The target is a gamma-glutamylcyclotransferase from Pseudomonadota.

Target sequence: MAAGMKWYFAYGSNMDARRLFDDRMKSKGIVWGERIGGRLDGWRLTFDKLVTRAGAPPGAGAGNIVTASGEAVHGTLNLLPPAGFDELDVHEGVAGGHYERRTVPVVRADNGEAVEAIAYVALKVAAGLRPTRAYLACLLAGRDLLPADYWERLGATPTVD

Starting binder sequence: SVLFFGDDGSFGSNEASLEEALAAATTPEDRAELRAVLEYLIPRPRTPEELAMYRRILRRVNA

Structure prediction before any mutation:
């Protein structure tokens, strides 16, 4: 009964399991599978996603990933059914051209094997943006599945507030 | 854009989120963005109640 299940790689606010599952998937009756740590080699984490919502803090950016030889992004791998990706597409503003799905090879932290995973890569970006403290806190909620040194570096991220 | 999350990032396909987006959609561009989301969701309902809700909100977007 695992037909249609795919890995979702979360590197941003959806590393907060409560946010991803309790607040979003559970209320829609979406059943999810495993949640494990993962590493995406050849990319780096940025906060250059343009936040265009009225009332957004000046200079605020959301998370994104860009190709970067020799660097890596850590995050969570989440096994989701097709309905889970339909819901994520809404959250990520796919229909509005904010993010797009991208298939990327992610190394499972638990066994070192690479799996194909879907990540969301930003289409609406700008330079000079920083996360809010509240947004960064969502990433830091991934602590149980992130390498300690990576988590500490995330915690040192400059914020707009 | 009215569709992309507040500070807590709670936007989604539930009725409360879509109603909030509709209330915030004050320009033709914002309304077109919300329409695109609903047109994406309508072929993908999990229940008849969800489909009815999406269609109800889409009618208001188009009004």

All the structures and outcomes here are computed rather than measured, so real binding may differ.

Should E50D be made, recognition of the target is predicted to deteriorate. The binder's E50, on its third helix, forms a salt bridge with the target's K28. Aspartate keeps the negative charge but is one carbon shorter, and with it the binder has no reliably modelled position on the target. The bridge may need glutamate's reach, so E50 stays.

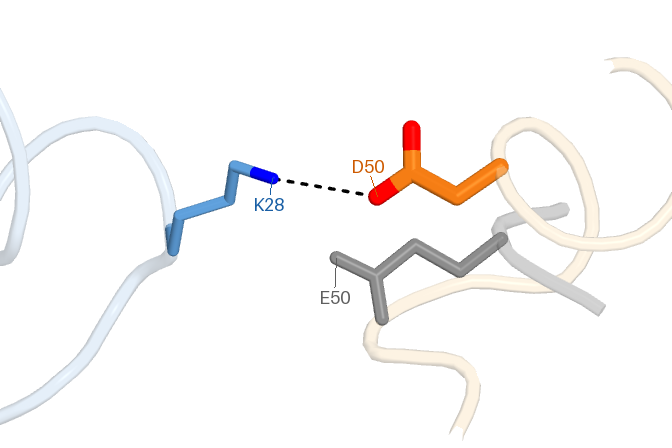
The E50D mutation beside the target's K28, with the old side chain in gray, the new one in orange and the target in blue. Here and below, any dashes link polar atoms that lie close in one sampled model; the discussion ignores those that don't recur across predictions.

Consider F11R. Relative to the starting design, predicted affinity is greatly raised. F11, in the binder's long opening loop, rests against the target's V90 and hydrogen-bonds to H91 through its backbone. Arginine keeps that bond and gives up the packing. Nearby, the binder's D7 now meets the target's V51 and its S10 meets H91, while its S13 loses a backbone bond to K28. Arginine adds no contact of its own, so the gain may come from how the loop settles. F11R is carried forward.

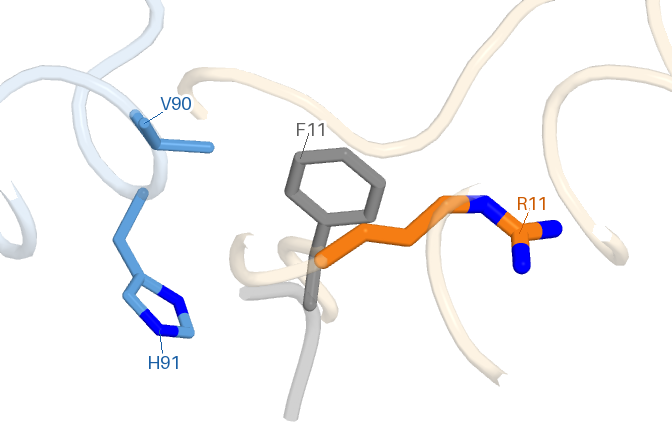
F11R with the target's V90 and H91.

I'd call D7K a big loser for predicted binding. In the same loop, D7 lies against the target's V51 and hydrogen-bonds to the backbone of R53. Lysine does neither, and its backbone bonds to the target's R19 instead, while the binder's D8 loses its own bond to that residue. A short carboxylate is a good acceptor for a backbone NH, a job that a long, positive side chain cannot take over. D7 is retained.

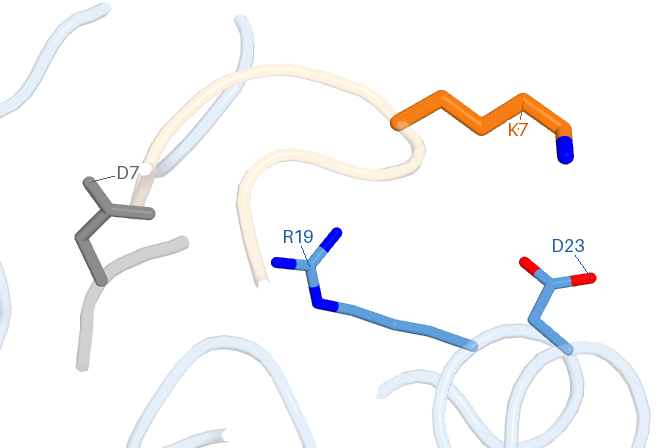
D7K with the target's R19 and D23, the old binder laid onto the new pose.

Honestly, the V2T mutant looks like an improvement in the model. Near the binder's N-terminus, V2 only brushes the target's T52, R53 and A54, whereas threonine packs against R53. It is about the size of valine but swaps a methyl for a hydroxyl, which may suit this fairly polar target loop. Elsewhere, the binder's R46 moves against the like-charged target K28 and loses a bond to the backbone of G29, and the binder's D8 loses its backbone bond to R19. V2T joins the best design so far.

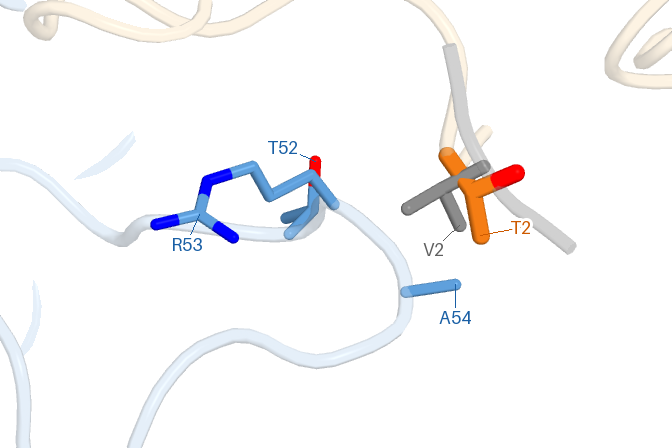
V2T with the target's T52, R53 and A54.

Against the target, the F4G/R11F/L41M variant is predicted to perform better than the best design so far. The binder's F4 only grazes the target's T52, V90, G93 and H98, and glycine just grazes R53. Position 11 returns to phenylalanine, going from faint contact to a backbone bond with the target's H91. On the binder's second helix, L41 packs against V90 alone, while the longer, more flexible methionine also reaches the target's D86.

The opening loop gains contacts too: T2 packs against the target's A54, and the backbones of F5 and G6 bond to the target's H98 and K49, respectively. Glycine may free the loop to fit more closely, but no single mutation can take the credit. All three are kept, so arginine at position 11 is evidently dispensable in this setting.

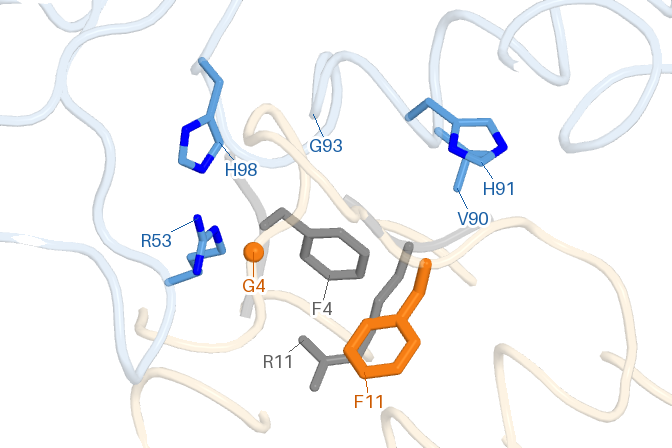
F4G and R11F with the target's R53, V90, H91, G93 and H98.

If the binder is given R44S, it will likely bind the target less well. R44, in the loop after the binder's second helix, lies against the target's D86 and forms a salt bridge with it. Serine is short and uncharged and hardly reaches D86, and the binder's M41 loses touch with that residue too. This acidic spot seems to favor a long, positive partner, and R44 stays.

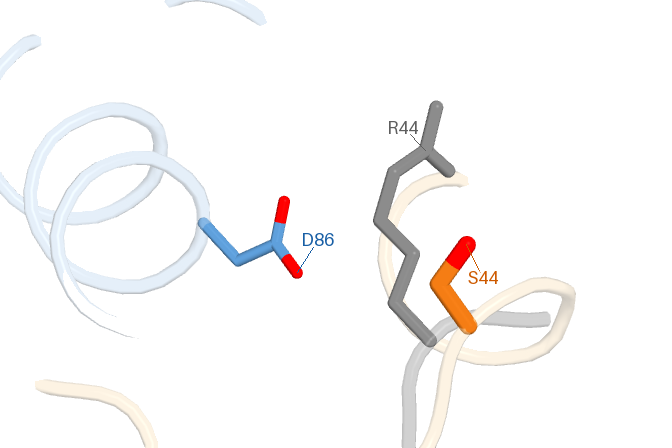
R44S with the target's D86.

Should E33Q be made, predicted recognition of the target falls sharply. E33, on the binder's second helix, packs against the target's G96 and hydrogen-bonds to H98. Glutamine keeps a bond to H98 but loses the packing, and the binder shifts. Its S1 lets go of the target's T52 and its F5 of V90 and H98, although F11 picks up contacts with V90 and H91, and R46 with I30. The two side chains are nearly the same shape, which suggests that the charge helps hold the binder in place. E33 is retained.

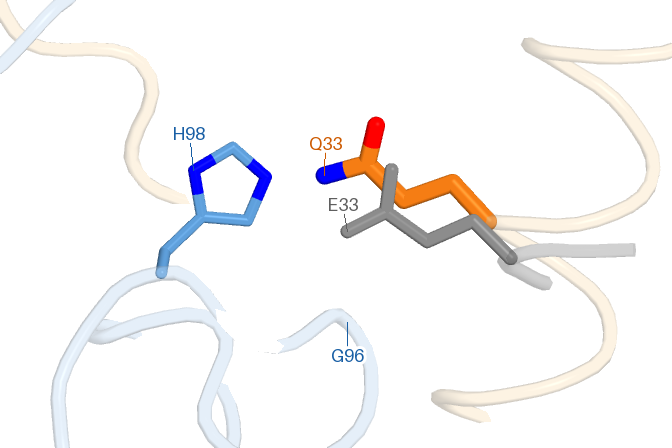
E33Q with the target's G96 and H98.

Consider A36F. The computed affinity drops far below that of the best design so far. A36, also on the second helix, packs against the target's A95, and so does phenylalanine, so the contacts don't explain the drop. A large, rigid ring may be hard to accommodate where a helix passes close to the target. Alanine stays.

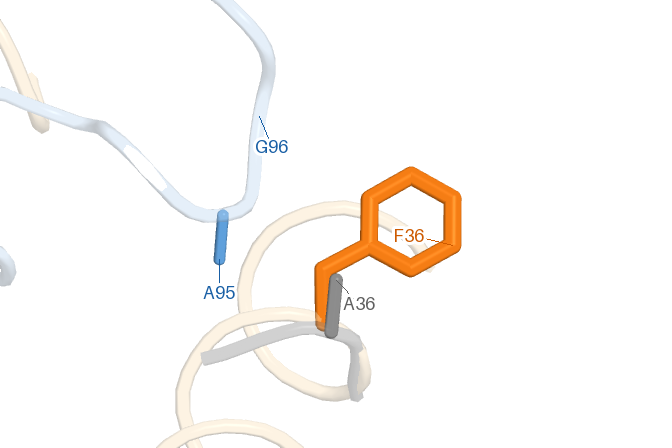
A36F with the target's A95 and G96.

I'd call G6D/E49A/V61L a heavy loss for predicted binding. Positions 49 and 61, on the binder's third helix, have no lasting contact with the target before or after. G6, in the opening loop, uses its backbone to bond to the target's K49 and to the backbone of H91. Aspartate trades these for a salt bridge with the target's R24 and a backbone bond to R53.

Around it, the binder's F5 leaves V90 and H98, and D7 loses the salt bridge it has by now formed with K49. New contacts from the binder's F11 to V90 and H91, and from R46 to E87, do not compensate. G6D is the natural suspect, since glycine allows backbone shapes that other residues resist, but it is not tested alone. None of the three is kept.

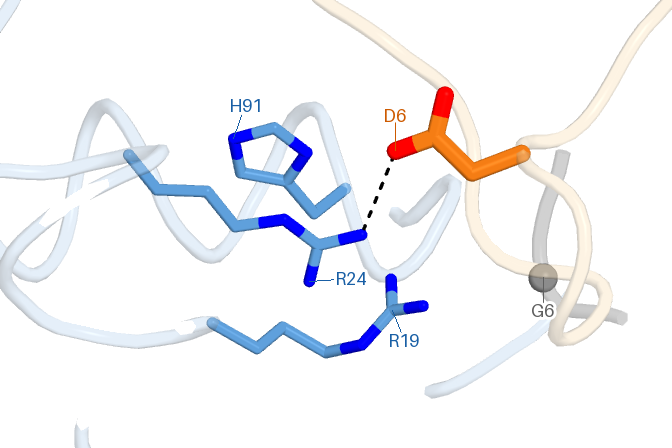
G6D with the target's R19, R24 and H91, the old binder laid onto the new pose.

Honestly, the S13I mutant looks like a long step backward in the prediction. The binder's S13, in the opening loop, hydrogen-bonds to the target's K28 and E87, adds a backbone bond to E87 and rests on V90. Isoleucine packs against V90 and H91 and has a backbone bond to K28, but has no hydroxyl to offer the charged pair. The binder's G9 gains a backbone bond to R19, while T2, V37 and Y40 lose packing on the target's A54, V90 and V94, respectively. A small polar residue appears to suit this spot, and serine stays.

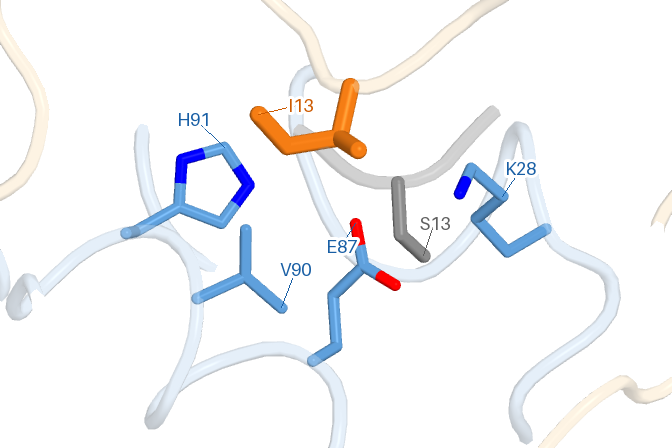
S13I with the target's K28, E87, V90 and H91.

Against the target, the F5L variant is expected to perform much worse than the best design so far. The binder's F5 packs against the target's V90 while its backbone bonds to H98. Leucine, though also hydrophobic, holds no stable contact, and the binder shifts. Its S1 loses the bond to T52, and G6 those to K49 and H91. The target's E87 gains a salt bridge with the binder's R46 but also ends up near the like-charged E50. Leucine may lack the reach and flat face needed to anchor the loop, so F5 stays.

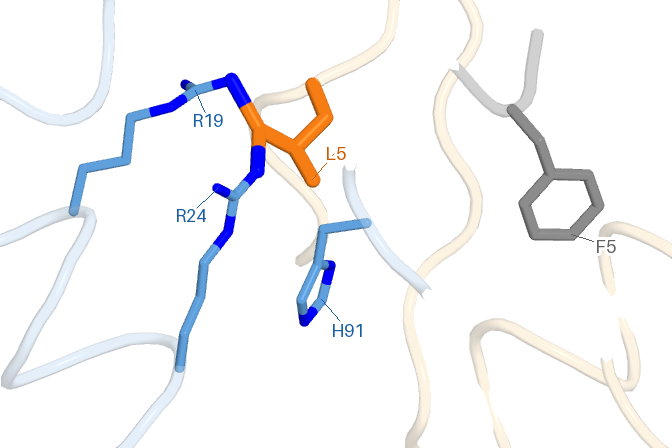
F5L with the target's R19, R24 and H91, the old binder laid onto the new pose.

If the binder is given F5Y, it will likely bind the target far more weakly. Tyrosine packs against the target's H98 and hydrogen-bonds to it, but gives up phenylalanine's contact with V90. The binder's G6 switches from K49 and H91 to R53, and D7 loses its bridge to K49, while F11 gains contacts with V90 and H91. The added hydroxyl may draw the ring away from its nonpolar seat. Both replacements at position 5 lose V90 and disturb the loop, and phenylalanine is retained.

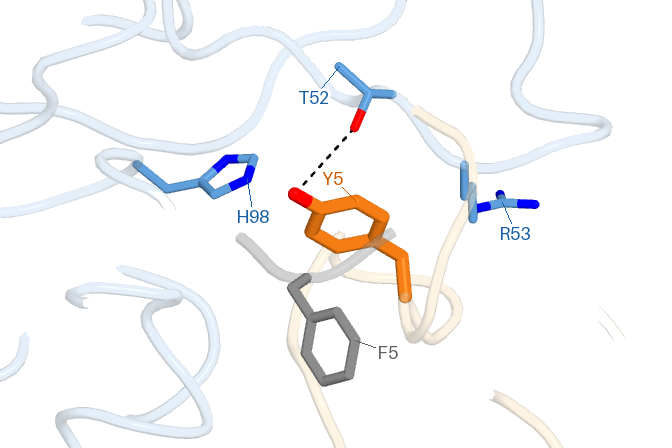
F5Y with the target's T52, R53 and H98.

Should D7N/N14H/M41R be made, recognition of the target is predicted to deteriorate badly. The binder's D7 bridges to the target's K49, packs against V51 and R53, and bonds to the backbones of T52 and R53. Its N14, further along the loop, hydrogen-bonds to the target's S27, and its M41 packs against D86 and V90. The variant removes a charge, enlarges a small polar residue and puts a new charge beside a valine, and the model can no longer place the binder with confidence. Any of these could be responsible, and all are dropped.

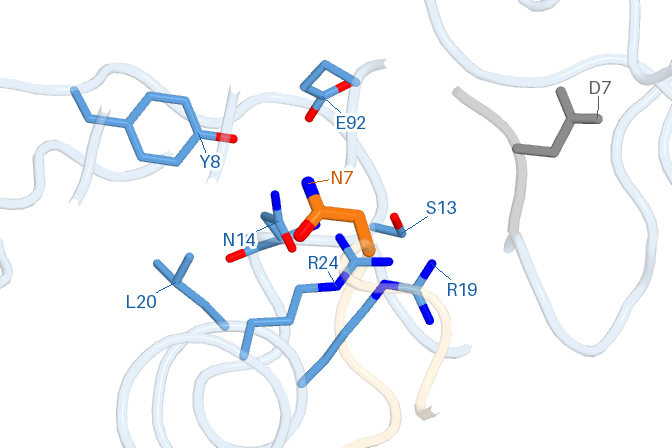
D7N with the target's Y8, S13, N14, R19, L20, R24 and E92, the variant laid onto the earlier design's pose.

Consider E33Y/R44D/Y54M. Predicted affinity is greatly lowered, and again no dependable pose emerges. The binder gives up the carboxylate of E33 at the target's H98, turns R44 into an acid facing the acidic D86, and loses the hydroxyl of Y54, a third-helix residue that hydrogen-bonds to the target's K28. The result agrees with the single mutations at positions 33 and 44, but says little about Y54 alone. The best design so far is unchanged.

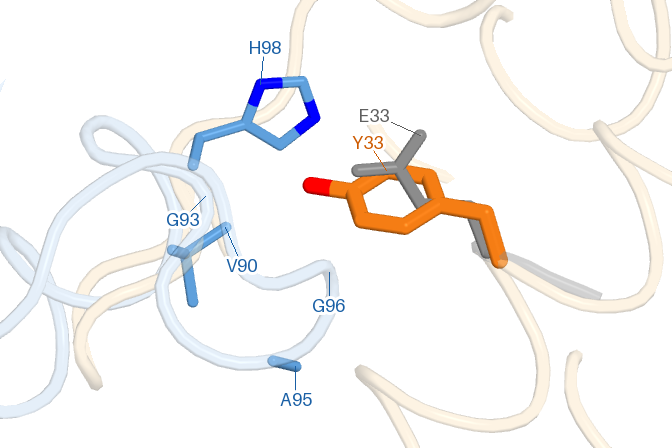
E33Y with the target's V90, G93, A95, G96 and H98, the variant laid onto the earlier design's pose.

I'd call A36I neutral for predicted binding. Isoleucine packs against the target's A95 just as alanine does. There seems to be room on this part of the binder's helix for a medium aliphatic side chain, though not for phenylalanine's ring. The extra bulk brings no clear gain, so alanine stays.

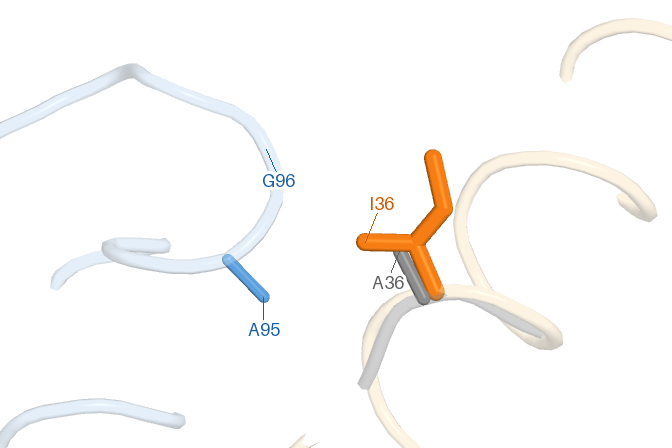
A36I with the target's A95 and G96.

Honestly, the S10Q mutant looks like a wash in the model. In the binder's opening loop, S10 hydrogen-bonds to the target's R24 and to both the side chain and backbone of H91, and packs against H91 as well. Glutamine keeps only a faint touch on H91. The contacts don't explain why this costs so little, though the rest of the loop may hold well enough without them. S10 is retained.

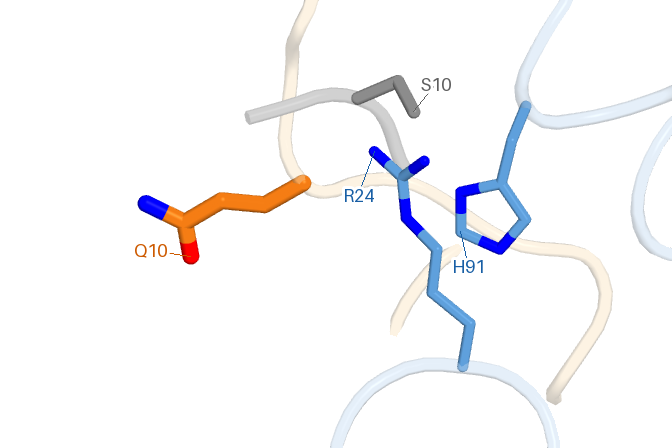
S10Q with the target's R24 and H91.

The best design overall carries V2T/F4G/L41M, with position 11 back at its original phenylalanine. It is predicted to bind far better than the starting design, with a confidently modelled interface.

Final binder sequence: STLGFGDDGSFGSNEASLEEALAAATTPEDRAELRAVLEYMIPRPRTPEELAMYRRILRRVNA

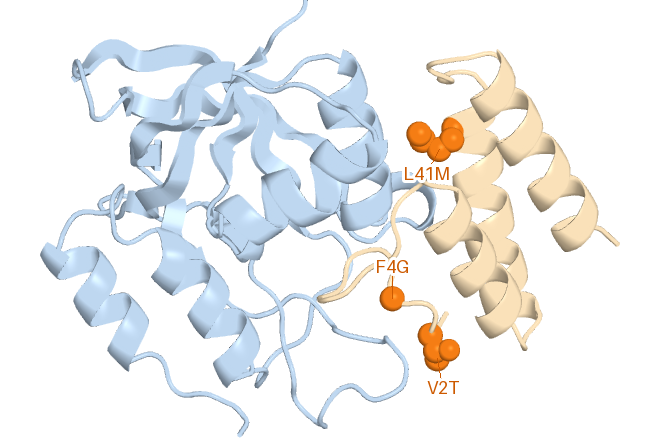
The final complex, with the target in pale blue, the binder in pale orange and the side chains that differ from the start as orange spheres.

The predictions favor a binder that gathers nonpolar side chains around the target's V90 and surrounds them with well-matched polar contacts. In the binder's opening loop, that means phenylalanine at 5 for V90, aspartate at 7 for the target's K49 to R53 stretch, and serine at 13 for K28 and E87. Threonine is preferred to valine at 2. Glycine at 4 and 6 and methionine at 41 belong to the favored design, though changes there are only tested in combination.

Further along the binder, the predictions favor glutamate at 33 for the target's H98, arginine at 44 for D86, glutamate at 50 for K28, and alanine or isoleucine at 36 against A95. Positions 10 and 11 appear more forgiving. The things to avoid are a positive charge at 7, a bulky hydrophobe at 13, an aromatic ring at 36 and a short, neutral residue at 44. Even conservative swaps at 5, 33 and 50 are predicted to weaken binding, so these positions seem to need the right length, shape and charge together.